# Fitting a minibinder to a DUF2493 domain-containing protein

How does a small protein settle onto a surface crowded with positive charge? The site on this target, a DUF2493 domain-containing protein, is rich in arginine and lysine, with scattered acids, aromatic rings and glycines between them. Each long basic side chain offers both a charged tip to pair with and a hydrocarbon stem to lean against.

The target sequence: MIVVVTGGRDYNDQAAIFGALSALHAQHPITELIEGEASGVDTICREWAQLHAIPVRRCPADWGNLDVPGAVIKQGKHGPYNAVAGHQRNQSMLDNEPRPTYGVVFPGGRGTADMHRRMLKAGLTVWVPYS

The starting minibinder, 87 residues long: NSEFLRKLRSQLMDYAGTLESLAEVAAGRRFDGEPEDDDDPNAPPGSPRGRRQARRRMRLAQRALRSYQRSLRRRLRRLYRDYLRSQ

Predicted structure:
């Protein structure tokens, strides 16, 4: 099963993340883990996958991608950037082949909420392992 | 043709997601990890600076929407041509 994960840059509860991923993996073997390359959840999930020899698809937001249709070019302190690169990265995590079928959502902010909505719209089975 | 309908649905879903992204930019909502920009985040919304920043965000979102719509029209034309050839 190909799994996509999301969560906050400031959510660092490794025991909760490892516990959730290990429980899922025991029930439905994870063959690839897709993460967005942020700090916090993304990093901890990647570390879990590496410890279990599970391939990781690393999906950083490309703030320098100014030529994509629909780019919103803002001027930043270090030059121009695409203000929707994070949203575009989140969509690509669902659209790029091979596509995930399962999503795991850890606590997070607006970027996590955006990713959660996209997972549901794409028809993924989504698990929120806290609460 | 089930492949045509699947591809069309995918393009319409991408459009809906793009509209949501542009609406967030127009509203001044910053994405997690977005680089720092020149806007003053503390400028009151009704102040002259706050109004200038809001107008700029709206112009940027509208420009991006037009760019996206041109690309979408091209992709939909190709999709329809491919469908006609498959009949």

The binder meets the site with two helices and the loop between them. All structures and outcomes here come from computation, not from measurement. Each candidate is built on the best design so far, called the parent, and its swaps carry forward only if it improves on that parent. Swaps are always in the binder.

## 1. Positions 10, 14 and 29

Q: What comes of changing serine 10 to arginine, aspartate 14 to asparagine and arginine 29 to lysine?

A: The combination is computed to be favorable and becomes the parent. In the first helix, Asp14 sits near the target's Asp95, acid against acid, whereas neutral Asn14 hydrogen bonds to it. That relief plausibly helps, though no swap is tested alone. Arg10 brings a like charge near the target's Arg99, and Lys29 in the loop rests on the target's Arg110 just as arginine does.

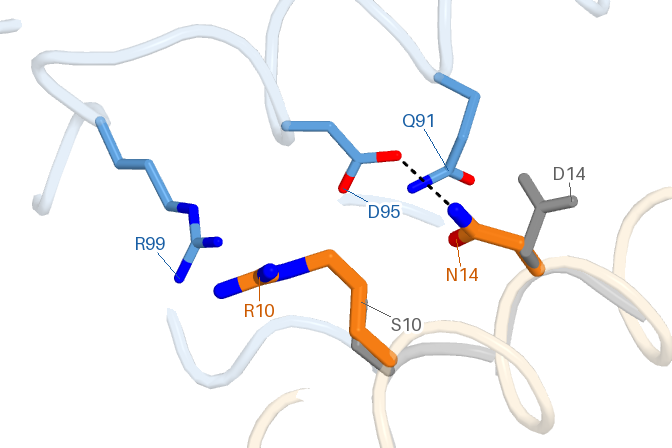
Aspartate 14 to asparagine and serine 10 to arginine beside the target's Gln91, Asp95 and Arg99, with old side chains gray, new ones orange and target residues blue. The close-ups each come from a single predicted structure, whose polar contacts are dashed; some don't hold up in repeat predictions, and the text doesn't count them.

## 2. Position 60

Q: How does leucine 60 to phenylalanine fare?

A: It is computed to be strongly unfavorable, with no reliable placement of the binder. Leu60, in the second helix, lies against the target's Val72. A rigid aromatic ring may not fit where the branched chain does.

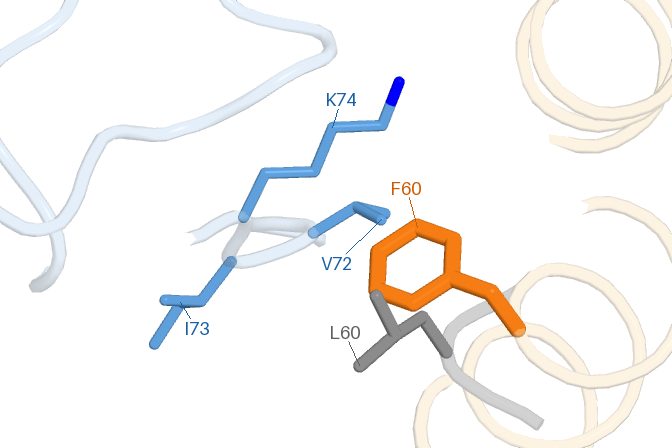
Leucine 60 to phenylalanine near the target's Val72, Ile73 and Lys74.

## 3. Positions 21, 33 and 34

Q: What about serine 21 to tyrosine, glycine 33 to arginine and glutamate 34 to glutamine?

A: This candidate is computed to be highly unfavorable, and its position on the target is uncertain. In the parent, Ser21 touches the target's His87 and hydrogen bonds to Arg118, while Glu34 forms a salt bridge with the target's Lys74. Gly33 grazes the target's Arg9 and Trp63. Added bulk or lost negative charge could be responsible.

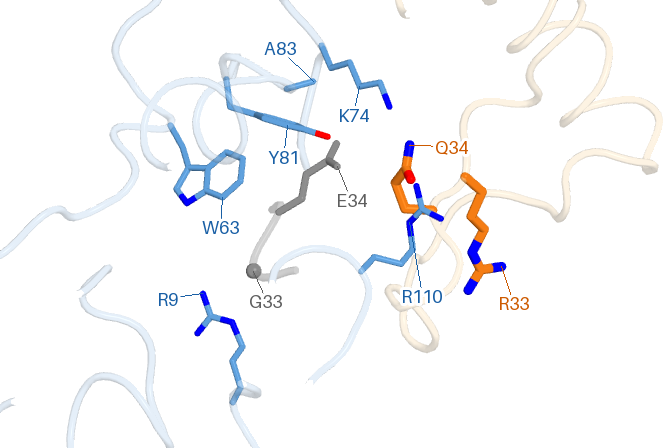
Glutamate 34 to glutamine and glycine 33 to arginine, overlaid on the parent's pose near the target's Arg9, Trp63, Lys74 and Tyr81.

## 4. Position 20

Q: Does glutamate 20 to lysine change the prediction?

A: Hardly: the swap is computed to be neutral, and the parent stays. Glu20's salt bridge to the target's Lys121 goes, as does Glu24's to the target's Arg110. Lys20 lies along the target's Arg117 despite their like charges, so packing may offset the losses.

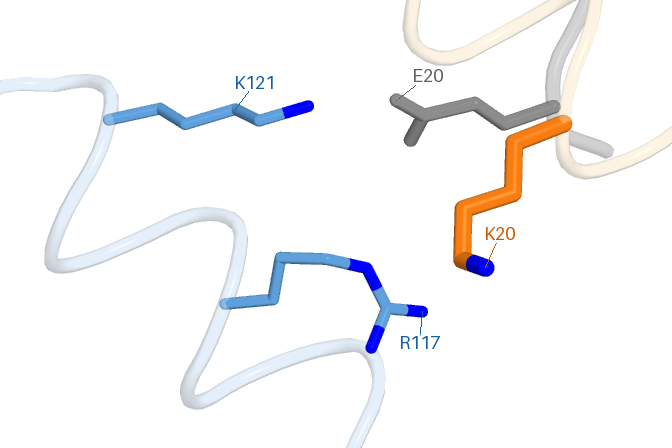
Glutamate 20 to lysine beside the target's Arg117 and Lys121.

## 5. Position 24

Q: And glutamate 24 to arginine?

A: This reversal is computed to be unfavorable. From the first helix, Glu24 hydrogen bonds to the target's His87 and bridges to Arg110 and Arg117. Arg24 only brushes the histidine. Although the binder's Glu20 picks up the bridge to Arg117, an acid seems better suited to this basic cluster.

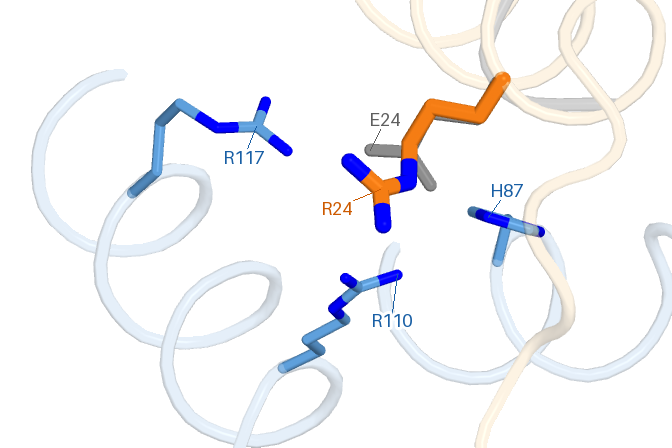
Glutamate 24 to arginine among the target's His87, Arg110 and Arg117.

## 6. Position 17

Q: What does glycine 17 to leucine do?

A: The swap is computed to be favorable, giving a new parent. Gly17 scarcely reaches the target's Arg118, while leucine nestles against both Arg118 and Lys121. It probably fills a gap along their hydrocarbon stems, and leucine also suits a helix better than glycine. The binder's Glu20 shifts its salt bridge from Lys121 to Arg117.

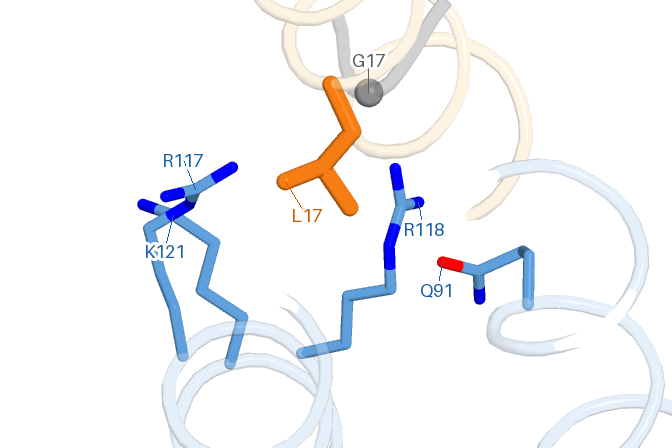
Glycine 17 to leucine with the target's Gln91, Arg117, Arg118 and Lys121.

## 7. Position 33

Q: How does glycine 33 to phenylalanine turn out?

A: It is computed to be very unfavorable, leaving no dependable model of the complex. Gly33 makes only glancing contact with the target's Arg9 and Trp63. With arginine here also part of a poor candidate, the loop may lack room for a large side chain, or need a backbone shape that glycine allows.

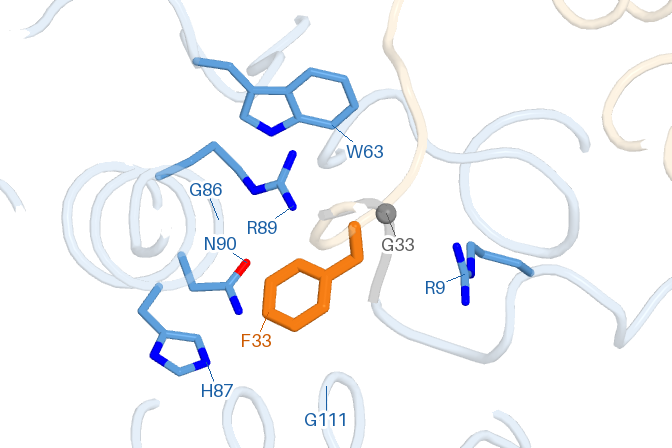
Glycine 33 to phenylalanine near the target's Arg9, Trp63, His87 and Asn90.

## 8. Positions 17, 58 and 64

Q: What follows from leucine 17 to aspartate, methionine 58 to glutamine and alanine 64 to glycine?

A: Together they are computed to be unfavorable. Asp17 trades leucine's packing for a salt bridge with the target's Lys121, and the binder's Asn14 loses its hydrogen bonds to the target's Gln91 and Asp95. Gly64 loosens contact with the target's Gly70 and Val72, while position 58 makes no lasting contact either way. The new bridge appears not to repay these losses.

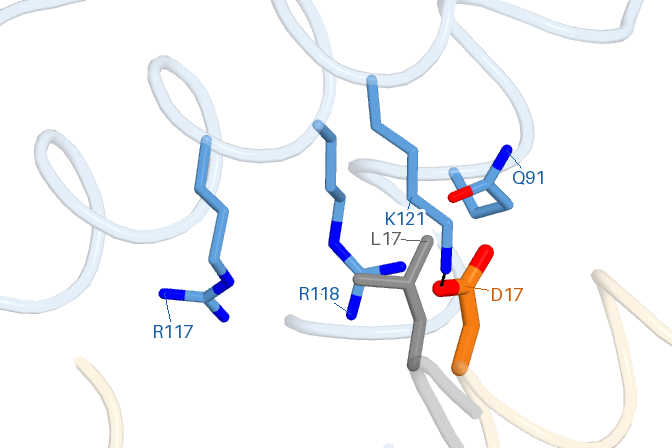
Leucine 17 to aspartate with the target's Gln91, Arg117, Arg118 and Lys121.

## 9. Positions 22, 37 and 60

Q: Where do leucine 22 to isoleucine, aspartate 37 to alanine and leucine 60 to isoleucine lead?

A: The result is computed to be about even, so none is kept. Ala37 gives up aspartate's bridge to the target's Lys74 and its packing on Tyr81. Both isoleucines settle against the target's Val72, which the leucines only skim in this parent. Either the changes cancel or each matters little.

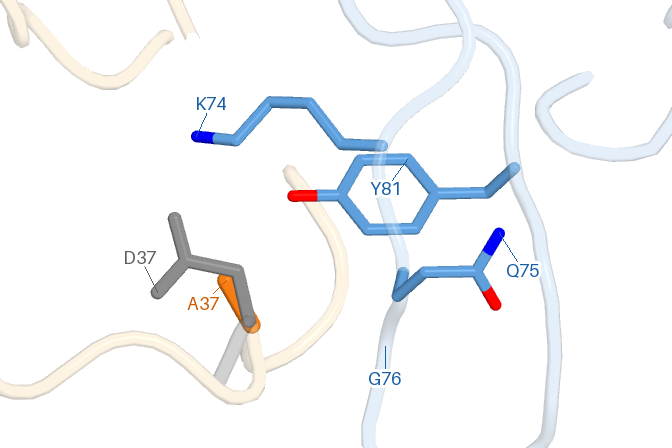
Aspartate 37 to alanine near the target's Lys74, Gln75, Gly76 and Tyr81.

## 10. Positions 36, 37 and 68

Q: What happens with glutamate 36 to proline, aspartate 37 to glutamate and tyrosine 68 to asparagine?

A: The set is computed to be markedly unfavorable. Pro36 keeps the backbone hydrogen bond to the target's Lys77, and Glu37 keeps the Lys74 bridge but leaves Tyr81. Asn68 lacks tyrosine's close fit on the target's Gly70, and the binder's Ala64 and Ser71 lose their hold on the same target loop. Loosening of the second helix is a possible cause.

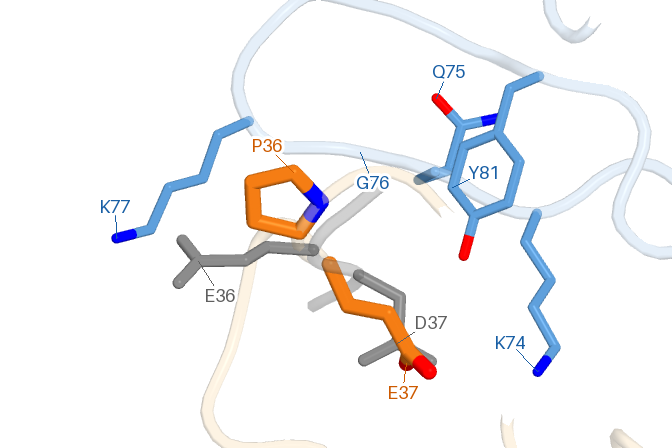
Aspartate 37 to glutamate and glutamate 36 to proline along the target's Lys74, Lys77 and Tyr81.

## 11. Position 36

Q: What is the effect of glutamate 36 to lysine?

A: It is computed to make little difference and is not retained. Both residues hydrogen bond to the target's Lys77 backbone to backbone, and lysine adds some packing there. A main-chain contact would explain the indifference to charge.

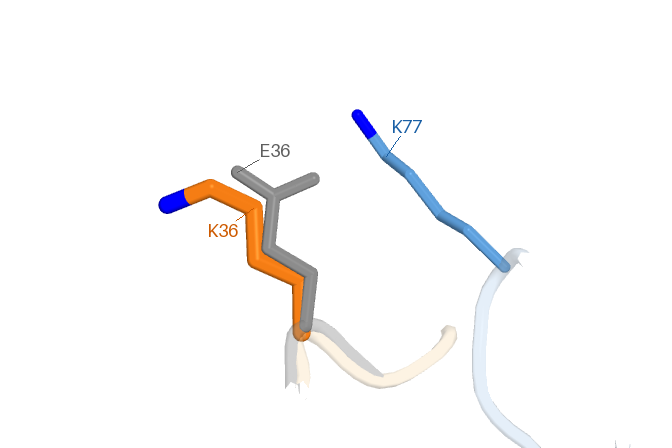
Glutamate 36 to lysine beside the target's Lys77.

## 12. Positions 10, 24 and 67

Q: How do arginine 10 to lysine, glutamate 24 to leucine and serine 67 to asparagine perform?

A: They are computed to be sharply unfavorable as a group. Leu24 cannot reproduce glutamate's bonds to the target's His87 and Arg110, and Asn67 drops serine's hydrogen bond to the target's Gly70 backbone. Lys10 just grazes the target's Asp95, while the binder's Met13 and Asn14 also lose contacts. With both helices affected, no single swap can be blamed.

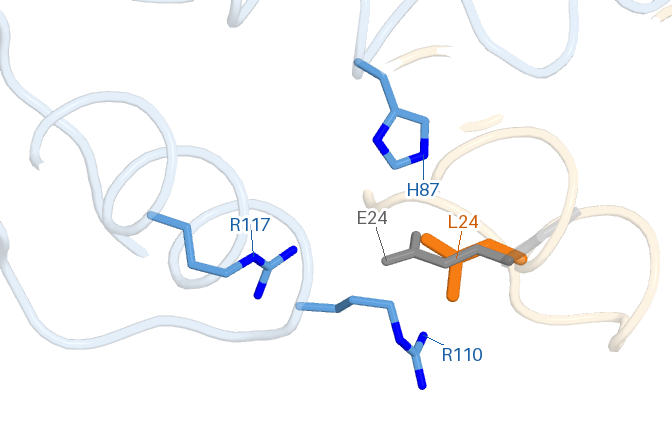
Glutamate 24 to leucine among the target's His87, Arg110 and Arg117.

## 13. Position 37

Q: What does aspartate 37 to threonine bring?

A: The swap is computed to be roughly neutral, and the parent stands. Thr37 loses the bridge to the target's Lys74, and the binder's Pro35 and Asp38 lose backbone hydrogen bonds. The contacts do not explain this tolerance, though it agrees with the alanine candidate.

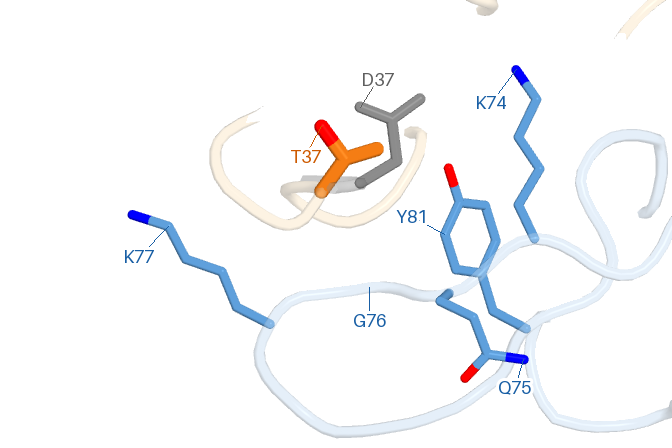
Aspartate 37 to threonine near the target's Lys74, Gln75, Lys77 and Tyr81.

## 14. Positions 14, 24 and 25

Q: What results from asparagine 14 to alanine, glutamate 24 to glutamine and valine 25 to tyrosine?

A: The candidate is computed to be heavily unfavorable. Ala14 cannot hydrogen bond to the target's Gln91 and Asp95. Gln24 bonds to the target's His87 and Asp114 but forfeits the Arg110 bridge. Tyr25 spreads over the target's Val72, Ala83 and Val84, yet the binder's Met13, Leu17 and Glu34 each lose a contact, hinting that the ring displaces its surroundings.

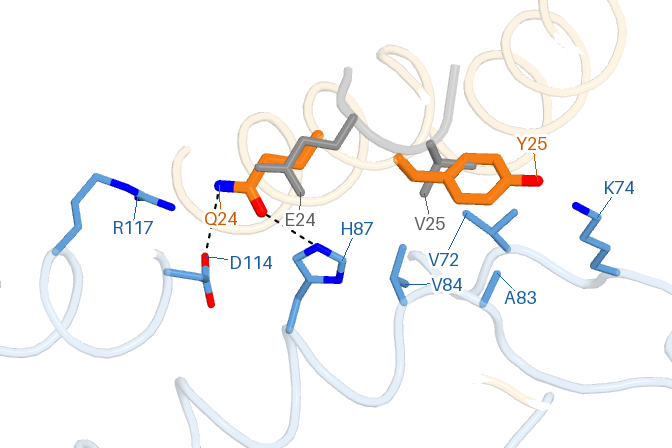
Glutamate 24 to glutamine and valine 25 to tyrosine near the target's Val72, Val84, His87 and Asp114.

## 15. Position 34

Q: How does glutamate 34 to aspartate compare?

A: It is computed to be on a par with the parent, which remains. The shorter acid still touches the target's Trp63 but no longer reaches Lys74 or Tyr81. The binder's Asp37 gains a hydrogen bond to Tyr81, and Asp32 moves its bonding from the target's Gly111 to Arg9, so the loop may compensate by rearranging.

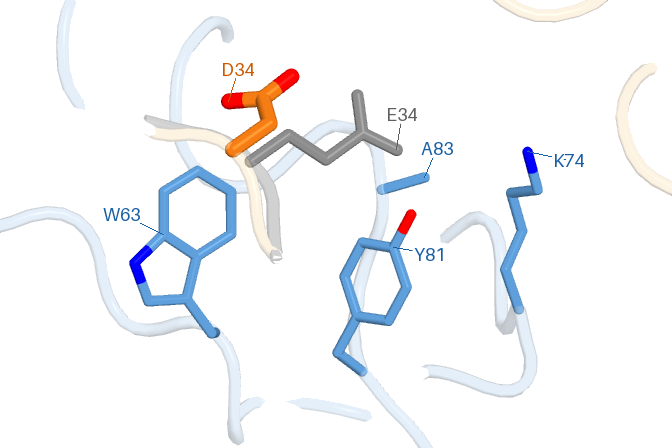
Glutamate 34 to aspartate with the target's Trp63, Lys74, Tyr81 and Ala83.

## 16. Positions 13, 30 and 64

Q: What of methionine 13 to leucine, arginine 30 to lysine and alanine 64 to glycine?

A: The net effect is computed to be negligible, and nothing carries forward. Leu13 rests on the target's Lys121 as methionine does, Lys30 loses a backbone hydrogen bond to the target's Arg110, and Gly64 again loosens from the target's Gly70 and Val72. That tolerance points toward Asp17 as the likelier problem in candidate 8.

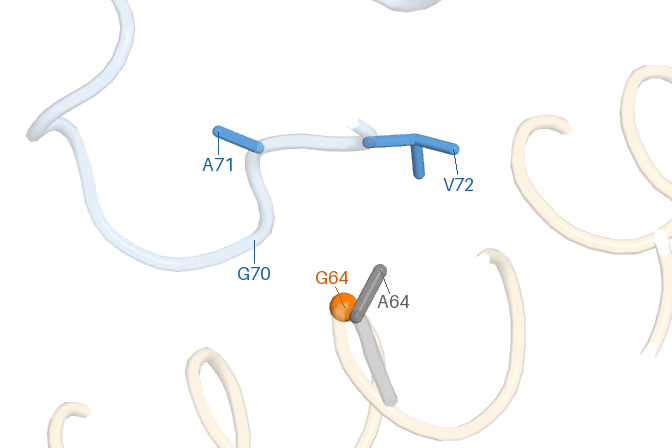
Alanine 64 to glycine facing the target's Gly70, Ala71 and Val72.

## 17. Positions 10, 25 and 64

Q: How do arginine 10 to glutamine, valine 25 to tryptophan and alanine 64 to threonine fare?

A: This trio is computed to be strongly unfavorable. Gln10 finds no steady partner, and Thr64 packs on the target's Val72 but no longer Gly70. Trp25 covers the target's Val72, Lys74, Ala83 and Val84, while the binder's Met13 loses Lys121 and Asn14 loses Gln91. As with tyrosine, a large ring may push the helix out of position, though neither is tested alone.

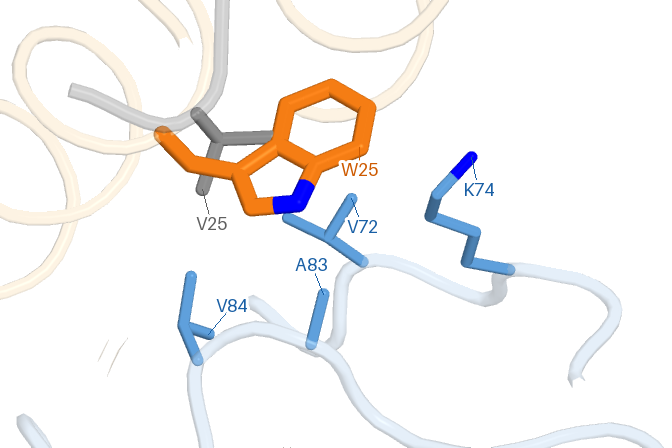
Valine 25 to tryptophan against the target's Val72, Lys74, Ala83 and Val84.

## What this target wants

The best design is candidate 6, carrying Arg10, Asn14, Leu17 and Lys29. It is computed to be far more favorable than the start, with a confidently predicted interface.

Its sequence: NSEFLRKLRRQLMNYALTLESLAEVAAGKRFDGEPEDDDDPNAPPGSPRGRRQARRRMRLAQRALRSYQRSLRRRLRRLYRDYLRSQ

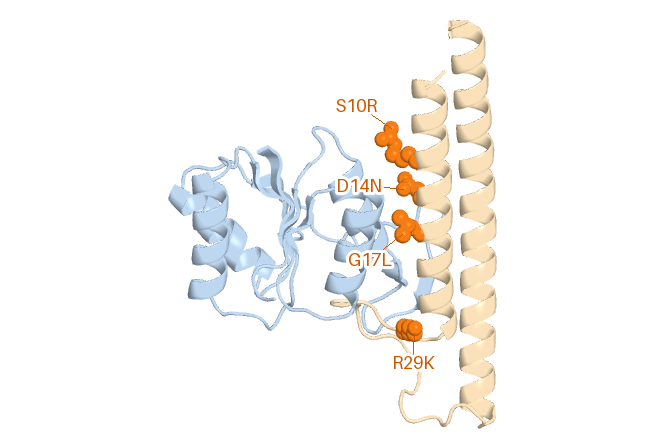
The final complex, with the target pale blue, the binder pale orange and side chains that differ from the start as orange spheres.

In the binder's first helix, the predictions favor hydrophobic side chains at 13 and 17 against the target's Lys121, with Leu17 also covering Arg118. They favor an acid at 24 beside the target's His87 and Arg110 and, less certainly, a neutral hydrogen bonder at 14 facing Gln91 and Asp95.

The binder's loop contributes Phe31 against the target's His87 and Gly111, and Pro35 against Trp63 and Tyr81, though neither is varied. Glycine is preferred at 33. In the second helix, an aliphatic residue at 60 and a small one at 64 suit the target's Val72, while Ser67 and Tyr68 meet its Gly70.

Not every salt bridge is needed: binder positions 20, 34, 36 and 37 each accept substitutions with little predicted change. The predictions argue against phenylalanine at 33 or 60 and a positive charge at 24. On evidence from combined swaps, they also discourage large rings at 25 and an acid in place of Leu17.